# Nanobody variants against a Lysobacter DUF721 domain-containing protein

The starting design is a 124-residue nanobody that sits across a helix and neighboring strands of its target, a DUF721 domain-containing protein from Lysobacter.

Target sequence: MEEHVEWFHFTLCRDQSVGPIELRRIWMEASGTTNISVGRDHRAMLGKRAVVYSLRASPRLANLHAIEARLRFLLAQARLNSVLTVVTH

Starting design: EVQLVESGGGVVQPGGSLRLSCAASGFTLSDYDLYWYRQAAGIERELIASISTRGSTDYVDSVKGRFTISRDNSENTMYLQMNSLRAEDTGLYYCAADDPNRPHSNFWDAPDYWGQGTLVTVSS

Predicted starting complex, target first:
Amino acid sequence: MEEHVEWFHFTLCRDQSVGPIELRRIWMEASGTTNISVGRDHRAMLGKRAVVYSLRASPRLANLHAIEARLRFLLAQARLNSVLTVVTH
Amino acid sequence: EVQLVESGGGVVQPGGSLRLSCAASGFTLSDYDLYWYRQAAGIERELIASISTRGSTDYVDSVKGRFTISRDNSENTMYLQMNSLRAEDTGLYYCAADDPNRPHSNFWDAPDYWGQGTLVTVSS
């Protein structure tokens, strides 16, 4: 069984959220694979709580530049005002 | 002490209906994001419906329009109303709950609490 690793995470502006089913759909379309998982975490950042959405896939995921571009496009198309972080391994 | 117990599964003809129940004990169900998952033989468990603490619902395309998730806070119970059932809906159905306020949660892919599952068979 292959473990998933986080490739991206993002926050949304204060008044937005995304549910697990739509988030999984966006991540499948961006990554080009169904071998993915998604998550939501609550973090303390600069003394405030933030909701962070995690995008995970196989550690062998390839074409990250194209995936990132597609992901940014899909989030904008869904009108989700995101701050996206690429996770380095 | 904390339990989720599914019920209402069974054998039904295509086009038929079933209502699944998920009764919670040891915690207040309305404080949690709630989910239904299903698992067909040889396939990974998939999330098919969710209801947030605020009552916002979401469904996968394959069940949208046919399935309705709801909860009854007075009975501490969540439901899945399944209409227009098809052979591909056959599988083991799980309810799950996740605390949206935990700082480190695998909540959507691995919720905090799971039921044991109830079997739905749609026989042609």
């Amino acid at each position: 069984m292959e473990e998933h690793v986080e490739w991206f995470h993002f926050t949304l502006c204060r008044d937005q959220s995304v549910g697990p089913i739509e988030l999984r759909r966006i991540w499948m379309e961006a990554s080009g694979t169904t071998n993915i998982s998604v998550g939501r975490d609550h973090r303390a950042m600069l003394g405030k709580r933030a909701v962070v959405y995690s995008l995970r896939a196989s550690p062998r995921l390839a074409n990250l530049h194209a995936i990132e571009a597609r992901l940014r496009f899909l989030l904008a198309q869904a009108r989700l005002n995101s701050v996206l972080t690429v996770v380095t391994h | 002490e904390v339990q989720l117990v599914e019920s209402g599964g069974g054998v039904v003809q295509p086009g038929g209906s079933l209502r699944l129940s998920c009764a919670a004990s040891g915690f207040t169900l309305s404080d949690y994001d709630l989910y239904w998952y299903r698992q067909a033989a040889g396939i990974e468990r998939e999330l098919i419906a969710s209801i947030s603490t605020r009552g916002s619902t979401d469904y996968v395309d394959s069940v949208k329009g046919r399935f309705t998730i709801s909860r009854d806070n007075s009975e501490n119970t969540m439901y899945l109303q399944m209409n227009s059932l098809r052979a591909e809906d056959t599988g083991l159905y799980y309810c799950a709950a996740d605390d949206p306020n935990r700082p480190h949660s695998n909540f959507w892919d691995a919720p905090d609490y799971w039921g044991q599952g109830t079997l739905v068979t749609v026989s042609s």

Numbering is sequential along each chain and follows no antibody scheme. All structures and binding changes here are computed predictions, with nothing measured at the bench.

Binder residues Y35, L47, D58 and V60 gather around target P20 and I21 at the start of the helix. Salt bridges join binder D33 to target R40 and binder D61 to target R25. In the binder's CDR3 loop, F107 lies against target G39 and R40, while W108 covers target G19, P20, L23, R40 and Y53.

## CDR3 between helix and strand

For the P103E/F107L/W108G mutant, predicted affinity rises sharply relative to the start. Glycine gives up most of the tryptophan's contacts, but binder L107 now rests on target P20, V38 and R40, and its backbone hydrogen-bonds to target R24 and the V38 backbone. Binder E103 meets target D41 despite their like charges. Removing the bulky ring may let the loop reseat, though no replacement is tested alone here. This mutant becomes the incumbent, the best design so far and the base for further replacements.

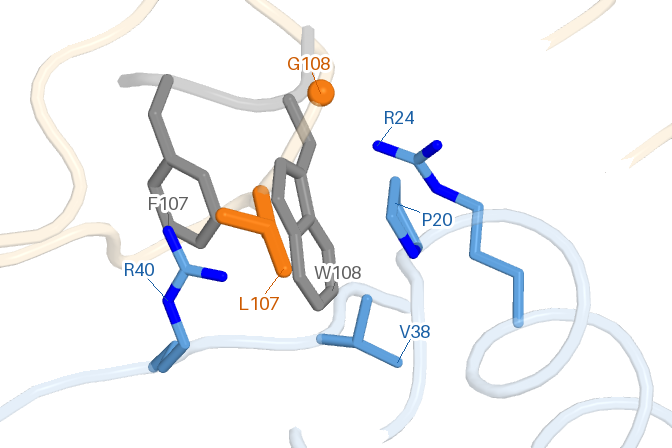
F107L/W108G near target P20, R24, V38 and R40, with the old binder overlaid on the new pose (old side chains gray, new ones orange, target residues blue). Each close-up shows one of several predicted models, with close polar atoms joined by dashes; the description keeps to bonds found in a majority of the models.

E103K/L107N/G108D leaves the nanobody a much weaker predicted binder, and the incumbent stays. The mutant cannot be placed reliably, so its contacts are unknown. Plausibly, polar asparagine is a poor substitute for leucine against the nonpolar target P20 and V38, but either charged replacement could also matter.

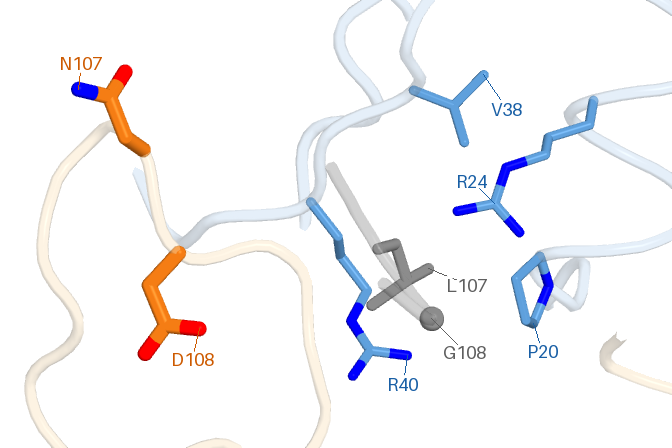
L107N/G108D overlaid on the earlier pose, with target P20, R24, V38 and R40.

The outcome of P111A is a loss of predicted binding, so proline stays. Neither residue holds a lasting contact with the target. Elsewhere, CDR3 gains interactions with target R40, while binder S50 and D58 lose contacts around the start of the helix. The rigid proline may help indirectly by shaping the loop.

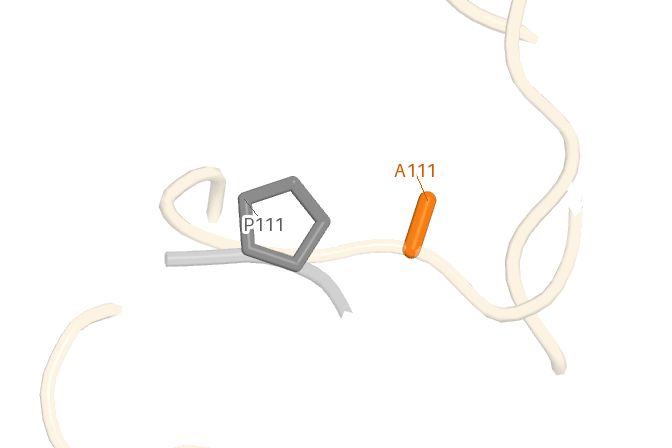
P111A, with no target residue close enough to draw.

## CDR1, CDR2 and the middle of CDR3

Flag on D33K/D58M: a large predicted affinity loss, and the pair is dropped. No dependable pose emerges. In the incumbent, binder D33 pairs with target R40, and binder D58 hydrogen-bonds to the backbone of target I21 and E22. Lysine would be expected to repel the arginine, and methionine is ill suited to those hydrogen bonds.

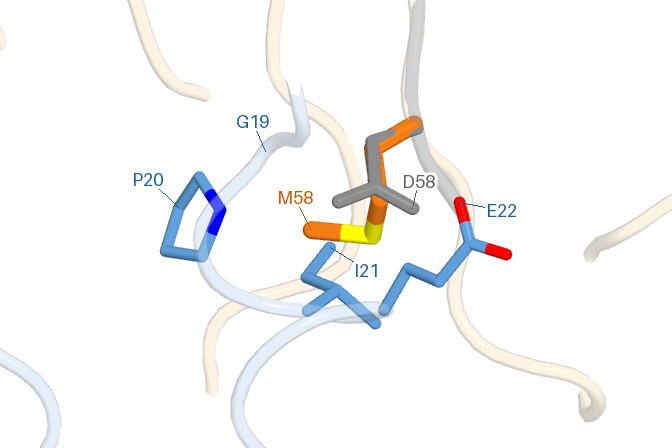
D58M overlaid on the earlier pose, with target G19, P20, I21 and E22.

For N106L/G108E, modelled affinity falls far below that of the incumbent, which stays. Binder N106 hydrogen-bonds to target R24 and touches target S37, whereas leucine only grazes the surface. Binder E108 adds a salt bridge to target R24, but binder H104 loses its backbone pairing with target R40. The new charge pair apparently cannot make up for the disturbed hydrogen bonds.

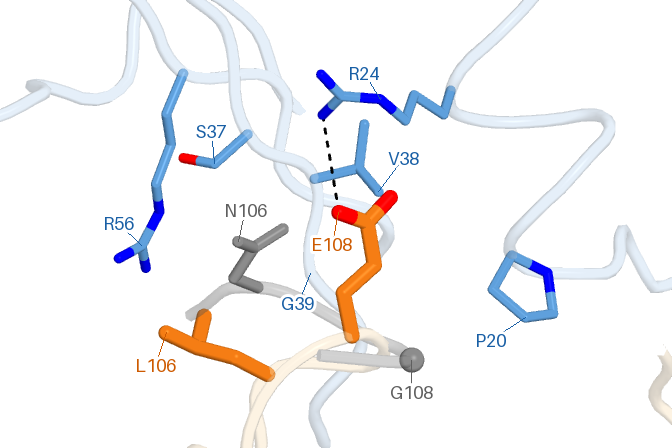
N106L/G108E beside target P20, R24, S37, V38, G39 and R56.

S50K/N106L leaves a far weaker binder in the prediction and is set aside. Its placement is uncertain. A long, charged lysine may crowd the spot where the binder's small S50 meets target P20. N106L again comes with a partner, so its share is unresolved.

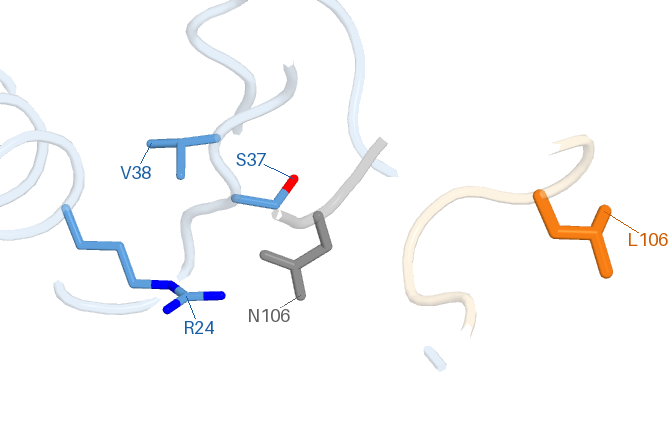
N106L overlaid on the earlier pose, with target R24, S37 and V38.

The outcome of Y35E/G108A is a large loss of computed binding, with no trustworthy pose, and neither replacement is kept. Binder Y35 offers target P20 an aromatic ring, a good partner for proline that glutamate cannot imitate. Alanine may also restrict the loop at binder position 108.

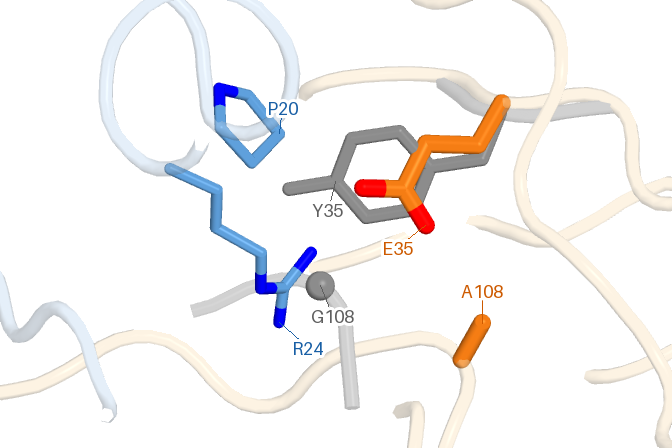
Y35E/G108A overlaid on the earlier pose, with target P20 and R24.

Flag on G108I: a steep drop in predicted affinity, so glycine stays. Isoleucine presses against target P20 and R24, which glycine only brushes. However, binder N106 loses its hydrogen bond to target R24, and binder D58 loses its contact with target G19 and its bond to the target I21 backbone. This single replacement suggests that bulk here displaces more useful interactions.

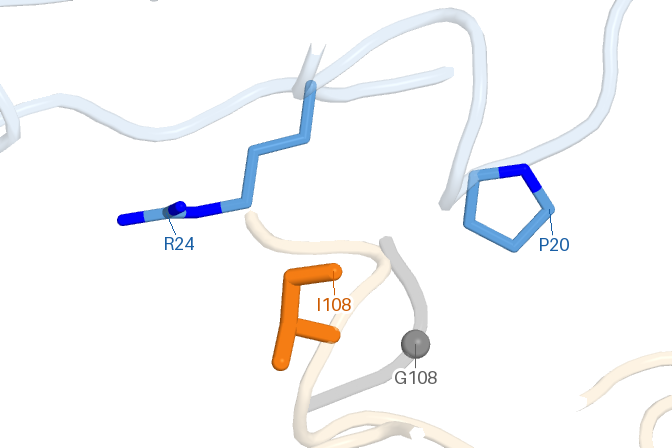
G108I beside target P20 and R24.

## Around target R40 and the start of the helix

For P100G, predicted affinity rises, and this mutant becomes the incumbent. Proline only skims target R40 and H42, while the glycine backbone hydrogen-bonds to that arginine. Binder E103 now pairs backbones with target H42, and binder H104 and S56 bond to target D41 and S17, respectively, although binder Y35 leaves target P20. Added flexibility probably helps CDR3 align with the strand.

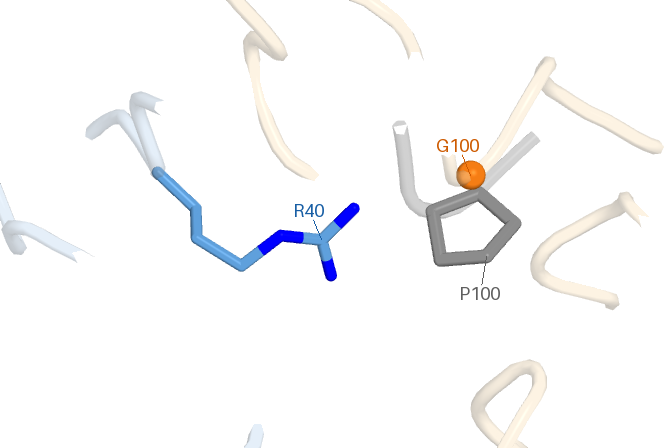
P100G beside target R40.

D58L/Y59S/E103H leaves the nanobody much weaker in predicted binding, without a reliable pose, and the incumbent stands. Binder Y59 hardly meets the target, and binder E103 bonds through its backbone. That makes D58L a reasonable but unproven suspect, since a leucine side chain cannot accept hydrogen bonds from the target helix.

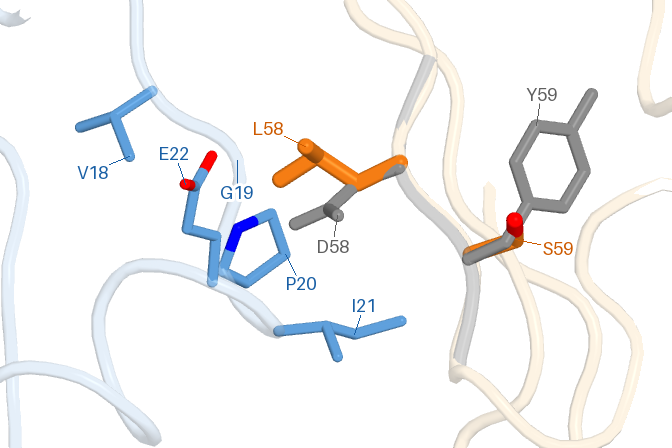
D58L/Y59S overlaid on the earlier pose, with target V18 through E22.

The outcome of D33G is a large loss of predicted binding, so aspartate stays. Glycine removes the carboxylate that pairs with target R40, and the modelled complex has no settled arrangement. With nothing else replaced, this points to the salt bridge as an anchor, though glycine could also loosen CDR1.

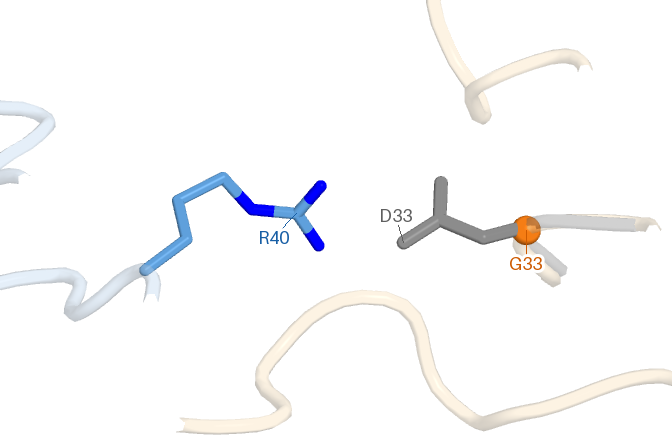
D33G overlaid on the earlier pose, with target R40.

Flag on G100K/D109E: a predicted affinity loss, and the incumbent is unchanged. Binder E109 forms a salt bridge with target R24, which the shorter aspartate scarcely reaches. Binder K100, however, lacks glycine's backbone bond to target R40 and brings a positive charge toward it. That cost may outweigh the new bridge.

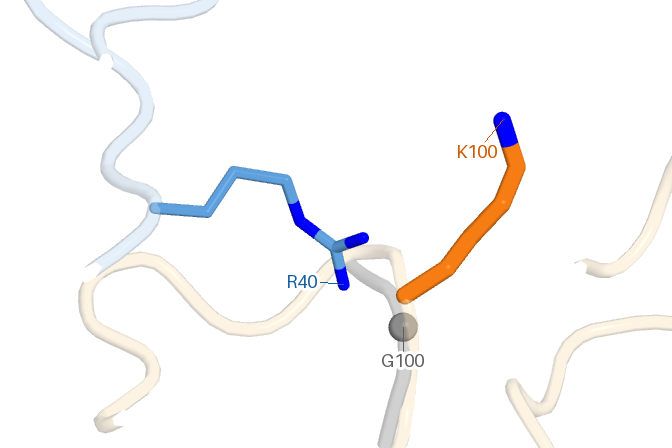
G100K beside target R40.

## CDR2 and CDR3 around target P20

For D58G/R102N/L107D, computed affinity falls steeply, and the mutant is discarded. No clear pose is available to explain it. In the incumbent, binder R102 bonds to target H42 through its backbone, which asparagine could in principle preserve. Likelier costs are losing binder D58's hydrogen bonds and putting a charge where binder L107 lies on target V38, G39 and R40.

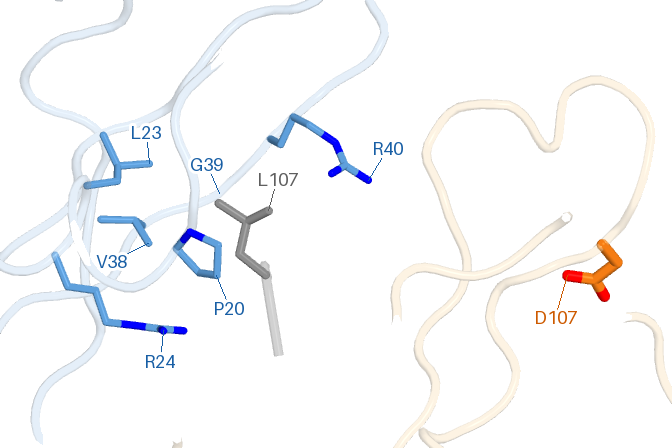
L107D overlaid on the earlier pose, with target P20, L23, R24, V38, G39 and R40.

S52N/L107F leaves the nanobody a stronger predicted binder, and both replacements enter the incumbent. Phenylalanine, the starting residue at binder position 107, keeps leucine's contacts and extends to target G19, P20, L23 and Y53, a surface that binder W108 covers in the starting design. Binder N52 lightly touches target S17, where serine has no stable contact. The ring's broader packing is the likelier cause, although the two replacements are not separated.

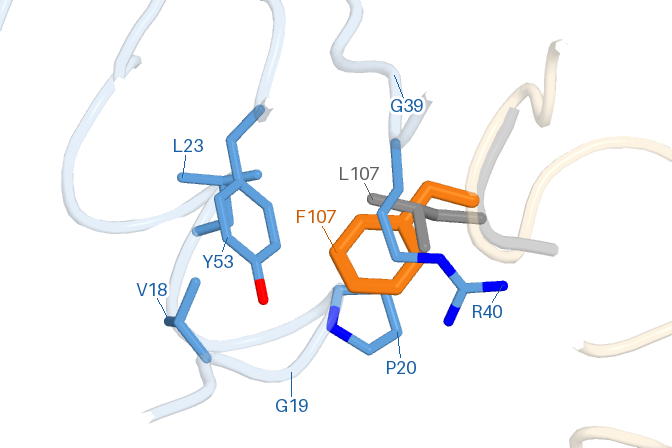
L107F among target V18, G19, P20, L23, G39, R40 and Y53.

The outcome of D58A/F107D is a large loss of modelled binding, so the incumbent holds. The mutant has no convincing placement. Alanine cannot reproduce binder D58's side-chain hydrogen bonds, and aspartate would probably pay heavily to shed water in the largely nonpolar site of binder F107, even with target R40 nearby.

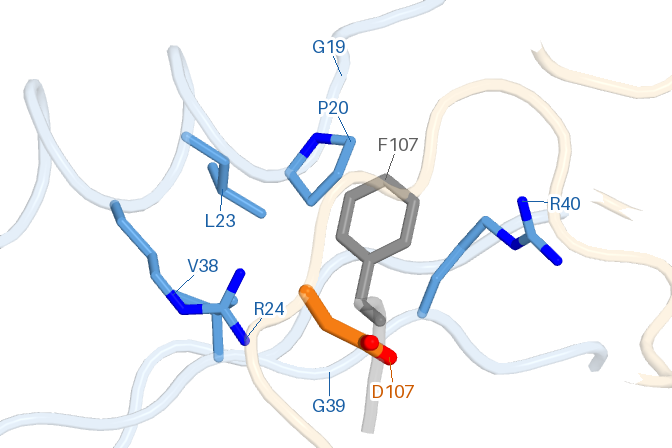
F107D overlaid on the earlier pose, with target G19, P20, L23, R24, V38, G39 and R40.

Flag on D58S/G100H/D109K: a large predicted affinity loss, and none is carried forward. Binder H100 keeps the backbone bond to target R40 and also hydrogen-bonds to it through its side chain, while binder K109 remains at the fringe of target R24. Binder S58 no longer bonds to the backbone of target I21 and E22. Serine may be too short for that role, though the other replacements could contribute.

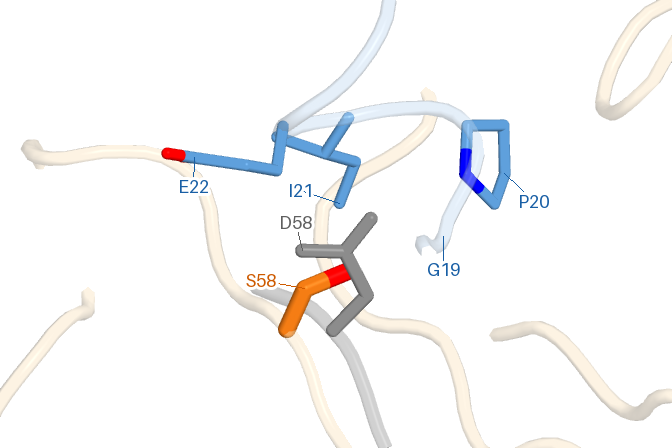
D58S beside target G19, P20, I21 and E22.

## The whole interface

The best design overall is the incumbent formed by S52N/L107F. It differs from the start by S52N/P100G/P103E/W108G and is predicted to bind far better, with a confidently modelled interface.

Final design: EVQLVESGGGVVQPGGSLRLSCAASGFTLSDYDLYWYRQAAGIERELIASINTRGSTDYVDSVKGRFTISRDNSENTMYLQMNSLRAEDTGLYYCAADDGNREHSNFGDAPDYWGQGTLVTVSS

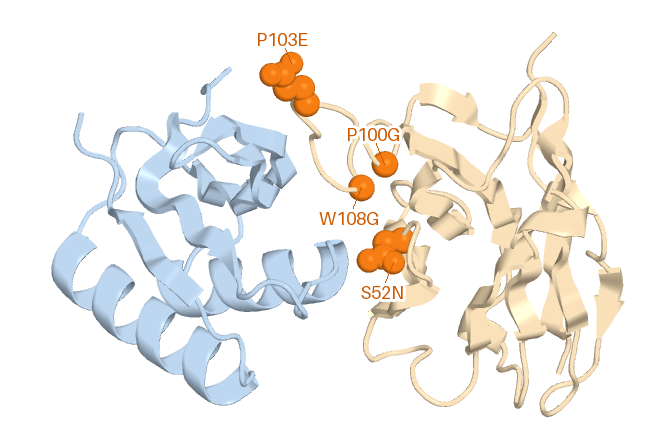
The whole final complex, with the target pale blue, the binder pale orange and side chains that differ from the start as orange spheres.

The predictions favor a binder that holds both the start of the target helix and the strand around target R40. Aspartate at binder position 33 supplies the salt bridge to that arginine. Aspartate at binder position 58 suits the exposed backbone of target I21 and E22, although it is only ever replaced in combination. Binder L47, S50, V60 and D61 complete the contacts with the helix.

In CDR3, the predictions favor a hydrophobic, probably aromatic, side chain at 107, with glycine beside it at 108. They also favor glycine at 100, proline at 111 and, less certainly, asparagine at 106, in a loop whose backbone hydrogen-bonds to target R40 and H42.

They argue against removing the binder's acid at 33 or 58, placing polar or charged residues at 107, and adding bulk at 108. New salt bridges to target R24 appear only in mutants with weaker predicted binding, so preserving the loop's fit looks more useful than adding contacts around it.